The target was a heavy-metal-associated domain-containing protein from Acidocella sp., possibly just one domain of it: MTGIQKAEGQWHEFAVPEMHCGGCVRAIEAAVKAVEPDALVVAELEARRVKVKGTLAAGVYQEAIEGAGFDARLV

The starting binder was a 115-residue nanobody, numbered here sequentially rather than by an antibody scheme: EVQLVESGGGLVQAGESLRLSCAASGSIIARGYVGWYRQPPGKQREGVAAISRYGRERYAESVKGRFAISKANAKNTVYLQMNSLRPEDTAVYYCKVARFGIDYWGQGTQVTVSS

Structure prediction before any mutation:
């Protein structure tokens, strides 16, 4: 097991135009953390952006956000 | 109010096929992340198949090549074609739609596969 406590990985940014409230932010954060608990998630509600720092492919995070019921596009 | 109604379950013999349908009120199927889940007797509910708004499909390893998810957005309906059924596929099958962080579940339809 390497790198988990070091927050290793890359930042990925997603446009999430339907993210309009704090409840949406919490649902998206929970979905990403379910696939990678140590990922860093930054949601910018006014910009409708979600940034994820983690070790998985960007598509995995996109699917997680979609699985919570939001459109997500890699930017 | 969102409602999901599953149909198409029943008793079949191993090797046979069934097609499940899930009809939704409103237009939620076109806009949501849609999936089929199952709860085998005495076990926890598990994911079976899902289809994203853009048509990307996912399957549990145990059903790949045998099950196929599809949807008809104009009919607000999602389907699960189940081929080569096995006794271990016996479960209550549920459809789920996720939208804006909210999960909507149907009531379930029983599928029983006898050997």
């Amino acid at each position: 097991m390497t790198g988990i406590q070091k927050a290793e990985g890359q930042w990925h940014e997603f446009a999430v135009p339907e993210m309009h409230c704090g409840g949406c932010v919490r649902a998206i954060e929970a979905a990403v953390k379910a696939v990678e608990p140590d990922a860093l998630v930054v949601a910018e509600l006014e910009a409708r952006r979600v940034k994820v720092k983690g070790t998985l492919a960007a598509g995995v995070y996109q699917e997680a956000i979609e699985g919570a019921g939001f459109d997500a596009r890699l930017v | 109010e969102v409602q999901l109604v599953e149909s198409g379950g029943g008793l079949v013999q191993a090797g046979e096929s069934l097609r499940l349908s899930c009809a939704a009120s409103g237009s939620i199927i076109a806009r949501g992340y849609v999936g089929w889940y199952r709860q085998p007797p005495g076990k926890q509910r598990e994911g079976v198949a899902a289809i994203s708004r853009y048509g990307r499909e996912r399957y549990a390893e145990s059903v790949k090549g045998r099950f196929a998810i599809s949807k008809a957005n104009a009919k607000n309906t999602v389907y699960l074609q189940m081929n080569s059924l096995r006794p271990e596929d016996t479960a209550v099958y549920y459809c789920k739609v996720a939208r804006f962080g909210i999960d909507y579940w149907g009531q379930g339809t029983q599928v029983t596969v006898s050997s």

The site on the target combined helical residues (Ala27, Glu63, Glu66, Gly67 and Ala68) with loop residues (Glu18, Gly69, Phe70, Asp71 and Arg73). It offered acidic side chains alongside a run of small residues with accessible backbone. All structures and effects on binding described here are computed estimates, and none was measured.

In the starting model, the binder's CDR1 loop rested Tyr33 against target Glu66 and Gly67. In CDR2, Arg53 formed salt bridges with target Glu18 and Asp71, Arg56 with Glu66, and Arg58 with Glu63, while Tyr54 hydrogen-bonded to Asp71. In CDR3, Arg99 paired with target Glu18, and Phe100 and Gly101 bonded to the target's backbone. A script chose the mutations, applying each to the best design so far, called the working design.

## Variant 1: G101W

As a variant of the starting design, G101W was predicted to be a weaker binder. Gly101 in the binder's CDR3 had made a backbone-to-backbone hydrogen bond with target Ala68, and with tryptophan there, the nanobody could not be placed reliably. Glycine fits into tight spaces and adopts backbone angles that other residues resist, so a bulky indole may have prevented that close approach. Gly101 stayed.

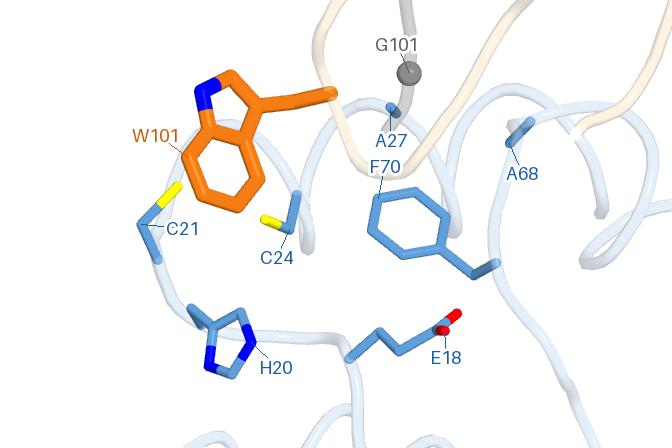
G101W, with the old residue in gray, the new one in orange, and target residues including Cys24, Ala27, Ala68 and Phe70 in blue. Dashes in these pictures mark polar contacts in a single prediction; the description keeps to bonds found in a majority of the models.

## Variant 2: F100R

F100R, one position earlier in CDR3, appeared neutral in the prediction. The binder's Phe100 had packed against target Glu18 and Phe70 while its backbone hydrogen-bonded to that of Gly69. Arginine preserved the backbone bond and the Phe70 contact, and met Glu18 with a salt bridge. Its long chain plausibly stood in for the ring, but the new charge pair brought no net benefit, and the mutation was not kept.

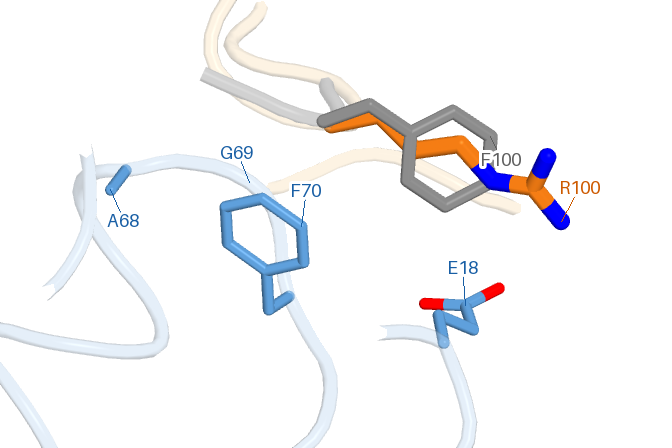
F100R beside target Glu18, Ala68, Gly69 and Phe70.

## Variant 3: S52D

The computed verdict on S52D, in CDR2, was an improvement. The binder's Ser52 had only grazed target Glu66, and aspartate put a negative charge near that glutamate, which would ordinarily be unfavorable.

Elsewhere, binder Ala98 gained contact with target Ala68 and binder Arg99 gained a hydrogen bond to the Gly69 backbone, while binder Arg53 lost its salt bridge to Asp71. A small shift in the loops may have outweighed the repulsion, though the local contact did not explain the gain. S52D entered the working design.

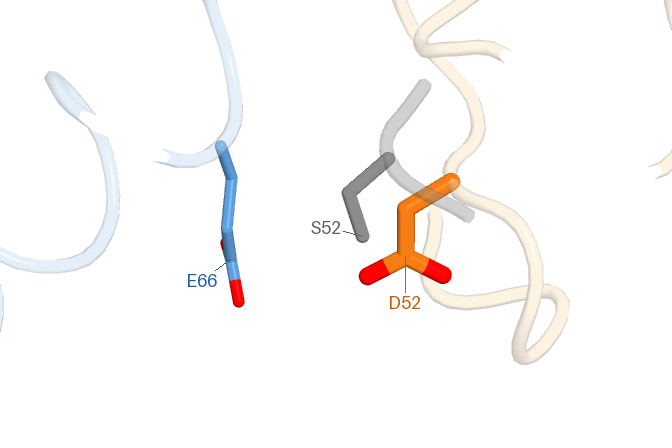
S52D and target Glu66.

## Variant 4: F100R with Asp52

When F100R was tried on the design carrying Asp52, the predicted change in binding was essentially nil. Arginine again kept the backbone bond to target Gly69 and the packing against Phe70. This time it gave up the ring's contact with target Glu18 without forming a salt bridge. The similar outcomes with and without that bridge suggested it mattered little from this position. Phe100 remained.

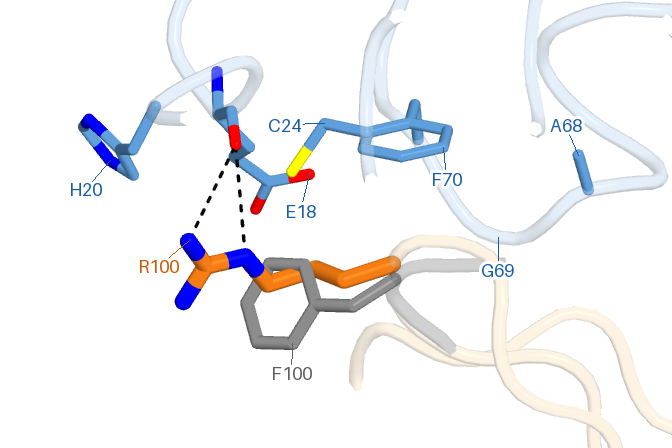
F100R among target residues including Glu18, His20, Gly69 and Phe70.

## Variant 5: D52N

Compared with the working design, D52N produced tighter predicted binding. Asparagine has nearly the shape of aspartate but no charge, and it only brushed target Glu66. Relief of the repulsion was the likely benefit.

The contacts from binder Ala98 to target Ala68 and from binder Arg99 to the Gly69 backbone disappeared, so a design could evidently advance without them. Asn52 replaced Asp52 in the working design.

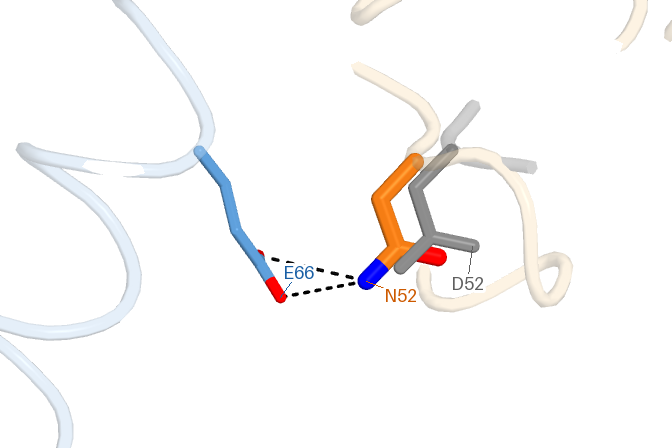
D52N next to target Glu66.

## Variant 6: F100G

For F100G, modelled binding was lower. Glycine still made the backbone hydrogen bond to target Gly69, but the packing against Glu18 and Phe70 went with the ring. Since arginine had kept the Phe70 contact and been tolerated, this binder position seemed to need a side chain large enough to reach Phe70, aromatic or otherwise. The mutation was dropped.

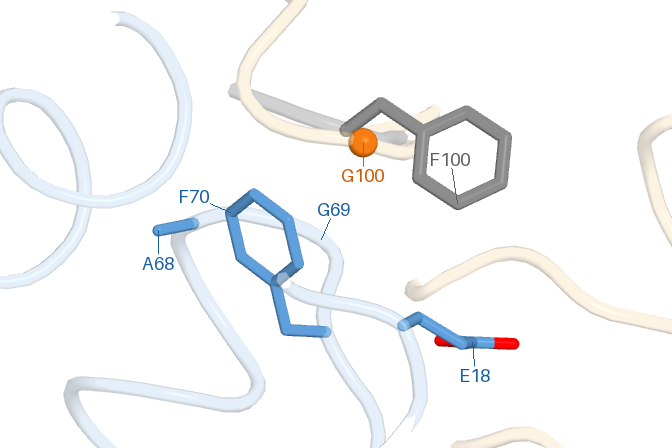
F100G with target Glu18, Ala68, Gly69 and Phe70.

## Variant 7: N52V

N52V made the working design a much weaker predicted binder. Valine packed against target Glu66, which asparagine had hardly reached, but the nearby binder residue Tyr54 lost its hydrogen bond to target Asp71. Serine, aspartate and asparagine are all small polar residues that can support turns. A branched, nonpolar valine may have disturbed CDR2 while making a poor neighbor for a carboxylate. Asn52 was retained.

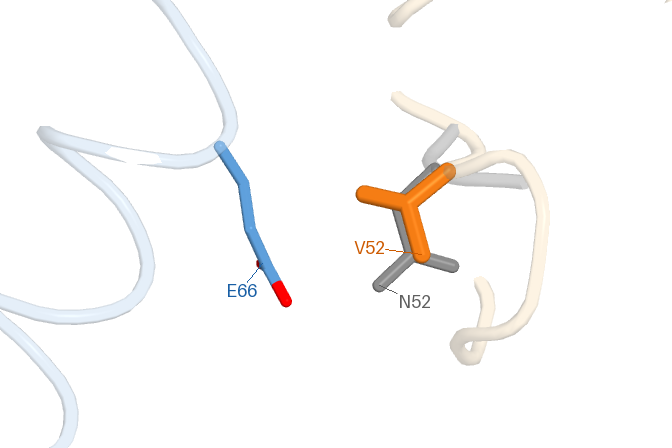
N52V alongside target Glu66.

## Variant 8: R58H

R58H, in CDR2, appeared to compromise binding in the model. In the working design at this stage, binder Arg58 lay against target Glu63 without the salt bridge seen at the start. Histidine kept that packing and added a hydrogen bond to Glu63, and binder Arg99 regained its bond to the target's Gly69 backbone.

These contacts did not account for the decline. Possibly a long, positive side chain suited the acidic surface better than a shorter, mostly neutral one. Arg58 stayed.

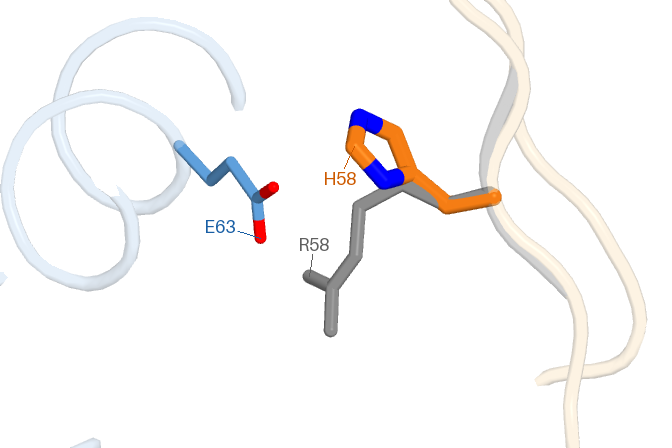
R58H and target Glu63.

## Variant 9: R58P

R58P amounted to a large predicted setback. Proline still touched target Glu63, as arginine had, and binder Arg53 recovered its salt bridge with target Asp71, so the contacts again offered little explanation. Like histidine, proline lacks arginine's dependable positive charge. It also constrains the backbone and removes an amide hydrogen, which may explain the steeper fall. The working design was unchanged.

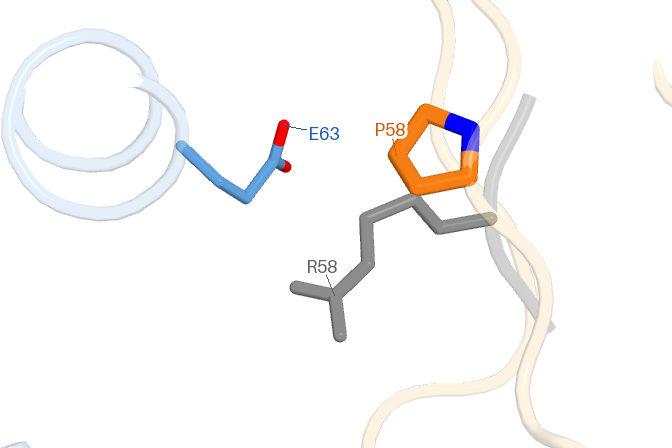
R58P beside target Glu63.

## Variant 10: G101L

The computed change in binding for G101L was a large decrease. The binder's Gly101 had bonded to the backbone of target Ala68, whereas the leucine variant gave no trustworthy arrangement of the complex. Leucine is considerably smaller than tryptophan, which suggested that even a medium-sized side chain was too much for this part of CDR3. Glycine was kept.

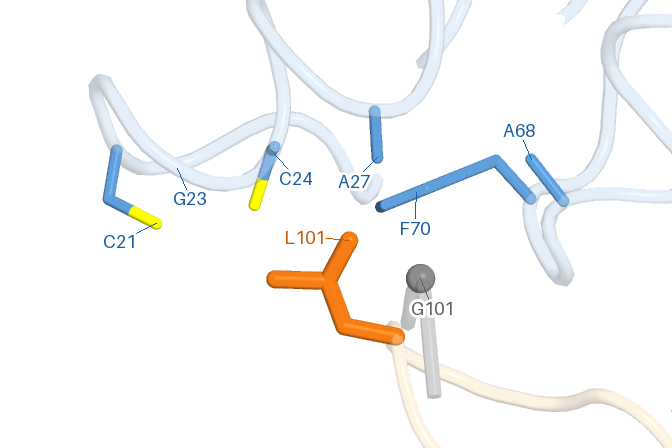
G101L among target residues including Cys21, Cys24, Ala27, Ala68 and Phe70.

## Variant 11: K96P

Set against the working design, K96P gave far looser predicted binding. The binder's Lys96, at the base of CDR3, had made only glancing contact with target Gly67, yet with proline the binding geometry became uncertain. With so little direct contact to lose, the likelier cause was distortion of the strand leading into CDR3, although loss of the positive charge could also have contributed. The mutation was discarded.

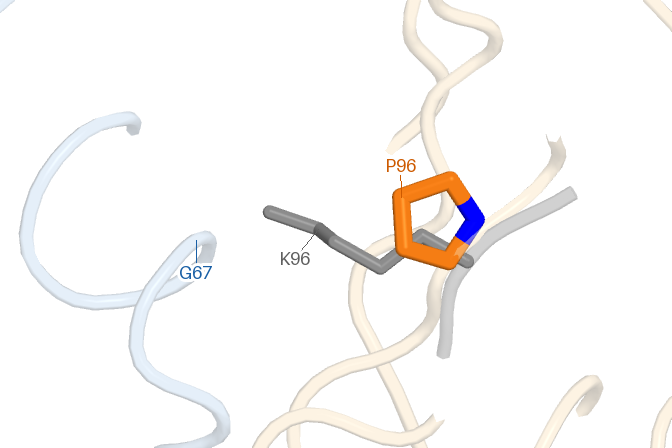
K96P and target Gly67.

## Variant 12: R53V

With R53V, expected binding was much lower. Arg53 in the binder's CDR2 had formed a salt bridge with target Glu18 and rested against Asp71. Valine has neither the reach nor the charge to serve these acidic loop residues in the same way. That was a plausible cause, but the variant's position on the target was too uncertain to read new contacts from. Arg53 remained.

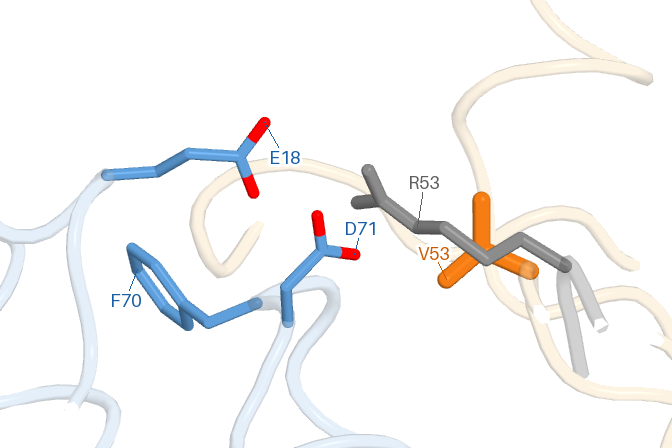
R53V with target Glu18, Phe70 and Asp71.

## Variant 13: G101N

The G101N variant was modelled as a far weaker binder than the working design. In place of glycine's backbone bond to target Ala68, there was no dependable interface to inspect. Asparagine is polar and fairly small, and it can often adopt glycine-like backbone angles. Its failure alongside tryptophan and leucine pointed to a lack of room at binder position 101, and glycine stayed.

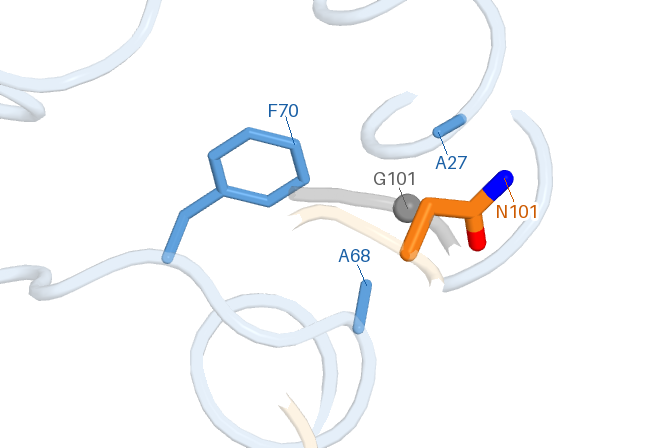
G101N near target Ala27, Ala68 and Phe70.

## Variant 14: V34A

V34A, in CDR1, appeared to boost predicted binding. Neither valine nor alanine made a consistent contact with the target. The differences arose in the binder's CDR3, where Ala98 again packed against target Ala68 and Arg99 hydrogen-bonded to the Gly69 backbone.

The side chain at this position usually points into a nanobody's core, so trimming it may have let the neighboring loops settle differently against the target. Ala34 joined Asn52 in the working design.

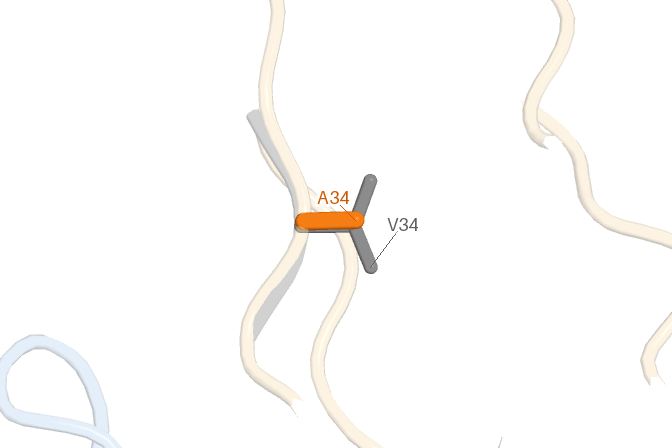
V34A, with no target residue close enough to be drawn.

## Variant 15: Y33R

The prediction for Y33R was a major setback. In the working design, the binder's Tyr33 lay across target Glu63, Glu66 and Gly67 and hydrogen-bonded to Glu63. With arginine, no convincing binding mode emerged. A positive charge might look attractive beside these glutamates, but the flat ring probably covered the helix at Gly67 in a way that a flexible chain could not. Tyr33 was retained.

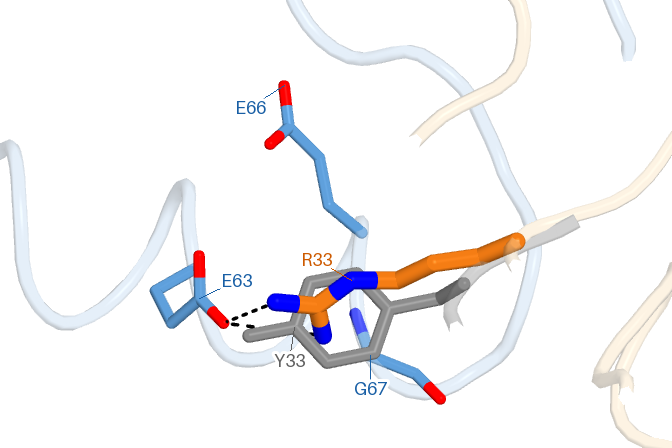
Y33R with target Glu63, Glu66 and Gly67.

## Variant 16: E57A

For E57A, computed binding held about steady. Although it sat between Arg56 and Arg58 in the binder's CDR2, Glu57 had no persistent contact with the target, and neither did alanine. Removing a negative charge might have helped against an acidic site, but this one was presumably too far from the interface to matter. The mutation was not carried forward.

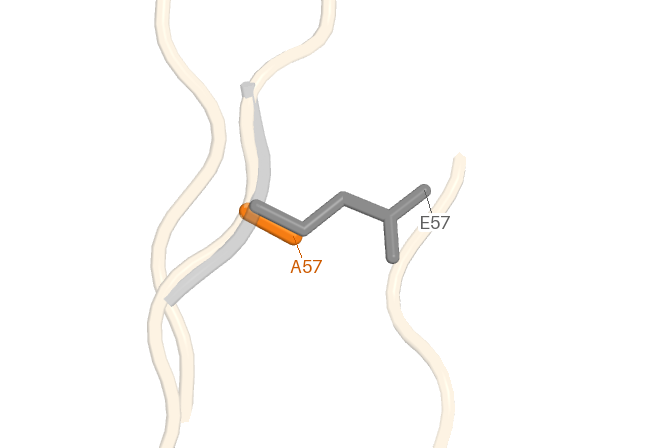
E57A, with no target residue near enough to show.

## The resulting design

The best design overall carried V34A and S52N, the latter reached by way of aspartate: EVQLVESGGGLVQAGESLRLSCAASGSIIARGYAGWYRQPPGKQREGVAAINRYGRERYAESVKGRFAISKANAKNTVYLQMNSLRPEDTAVYYCKVARFGIDYWGQGTQVTVSS

It was predicted to bind far better than the starting nanobody, with moderate confidence in the modelled interface.

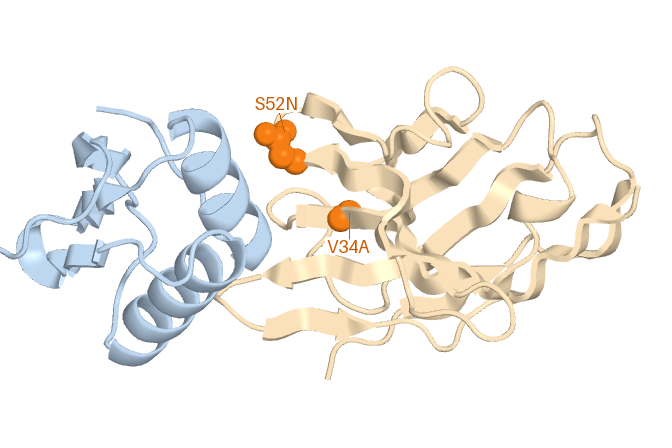
The whole final complex, with the target in pale blue, the binder in pale orange, and the changed side chains, Ala34 and Asn52, as orange spheres.

## What this target wants from a binder

The predictions favored a binder that met the target's acidic residues with arginines and tyrosines. In the final model, binder Arg53 and Arg99 paired with target Glu18, Arg56 with Glu66, and Arg58 with Glu63. Binder Tyr33 covered the helix, and Tyr54 hydrogen-bonded to target Asp71. The replacements tried at 33, 53 and 58 all lowered predicted binding, while the roles of 54, 56 and 99 rested on modelled contacts alone.

They also favored a close fit between CDR3 and the backbone of target Ala68 and Gly69. That meant glycine at binder position 101 and a side chain at 100 large enough to reach target Phe70, with phenylalanine and arginine about equal. The lasting gains came from positions with little or no target contact: a neutral, polar asparagine at 52 and a small alanine at 34.

By these predictions, the changes to avoid were adding a side chain at 101, removing the one at 100, placing valine at 52 or 53, putting proline at 58 or 96, and trading Arg58 for histidine. Extra positive charge was no shortcut either, since arginine at 100 left modelled binding about the same and arginine in place of Tyr33 weakened it sharply.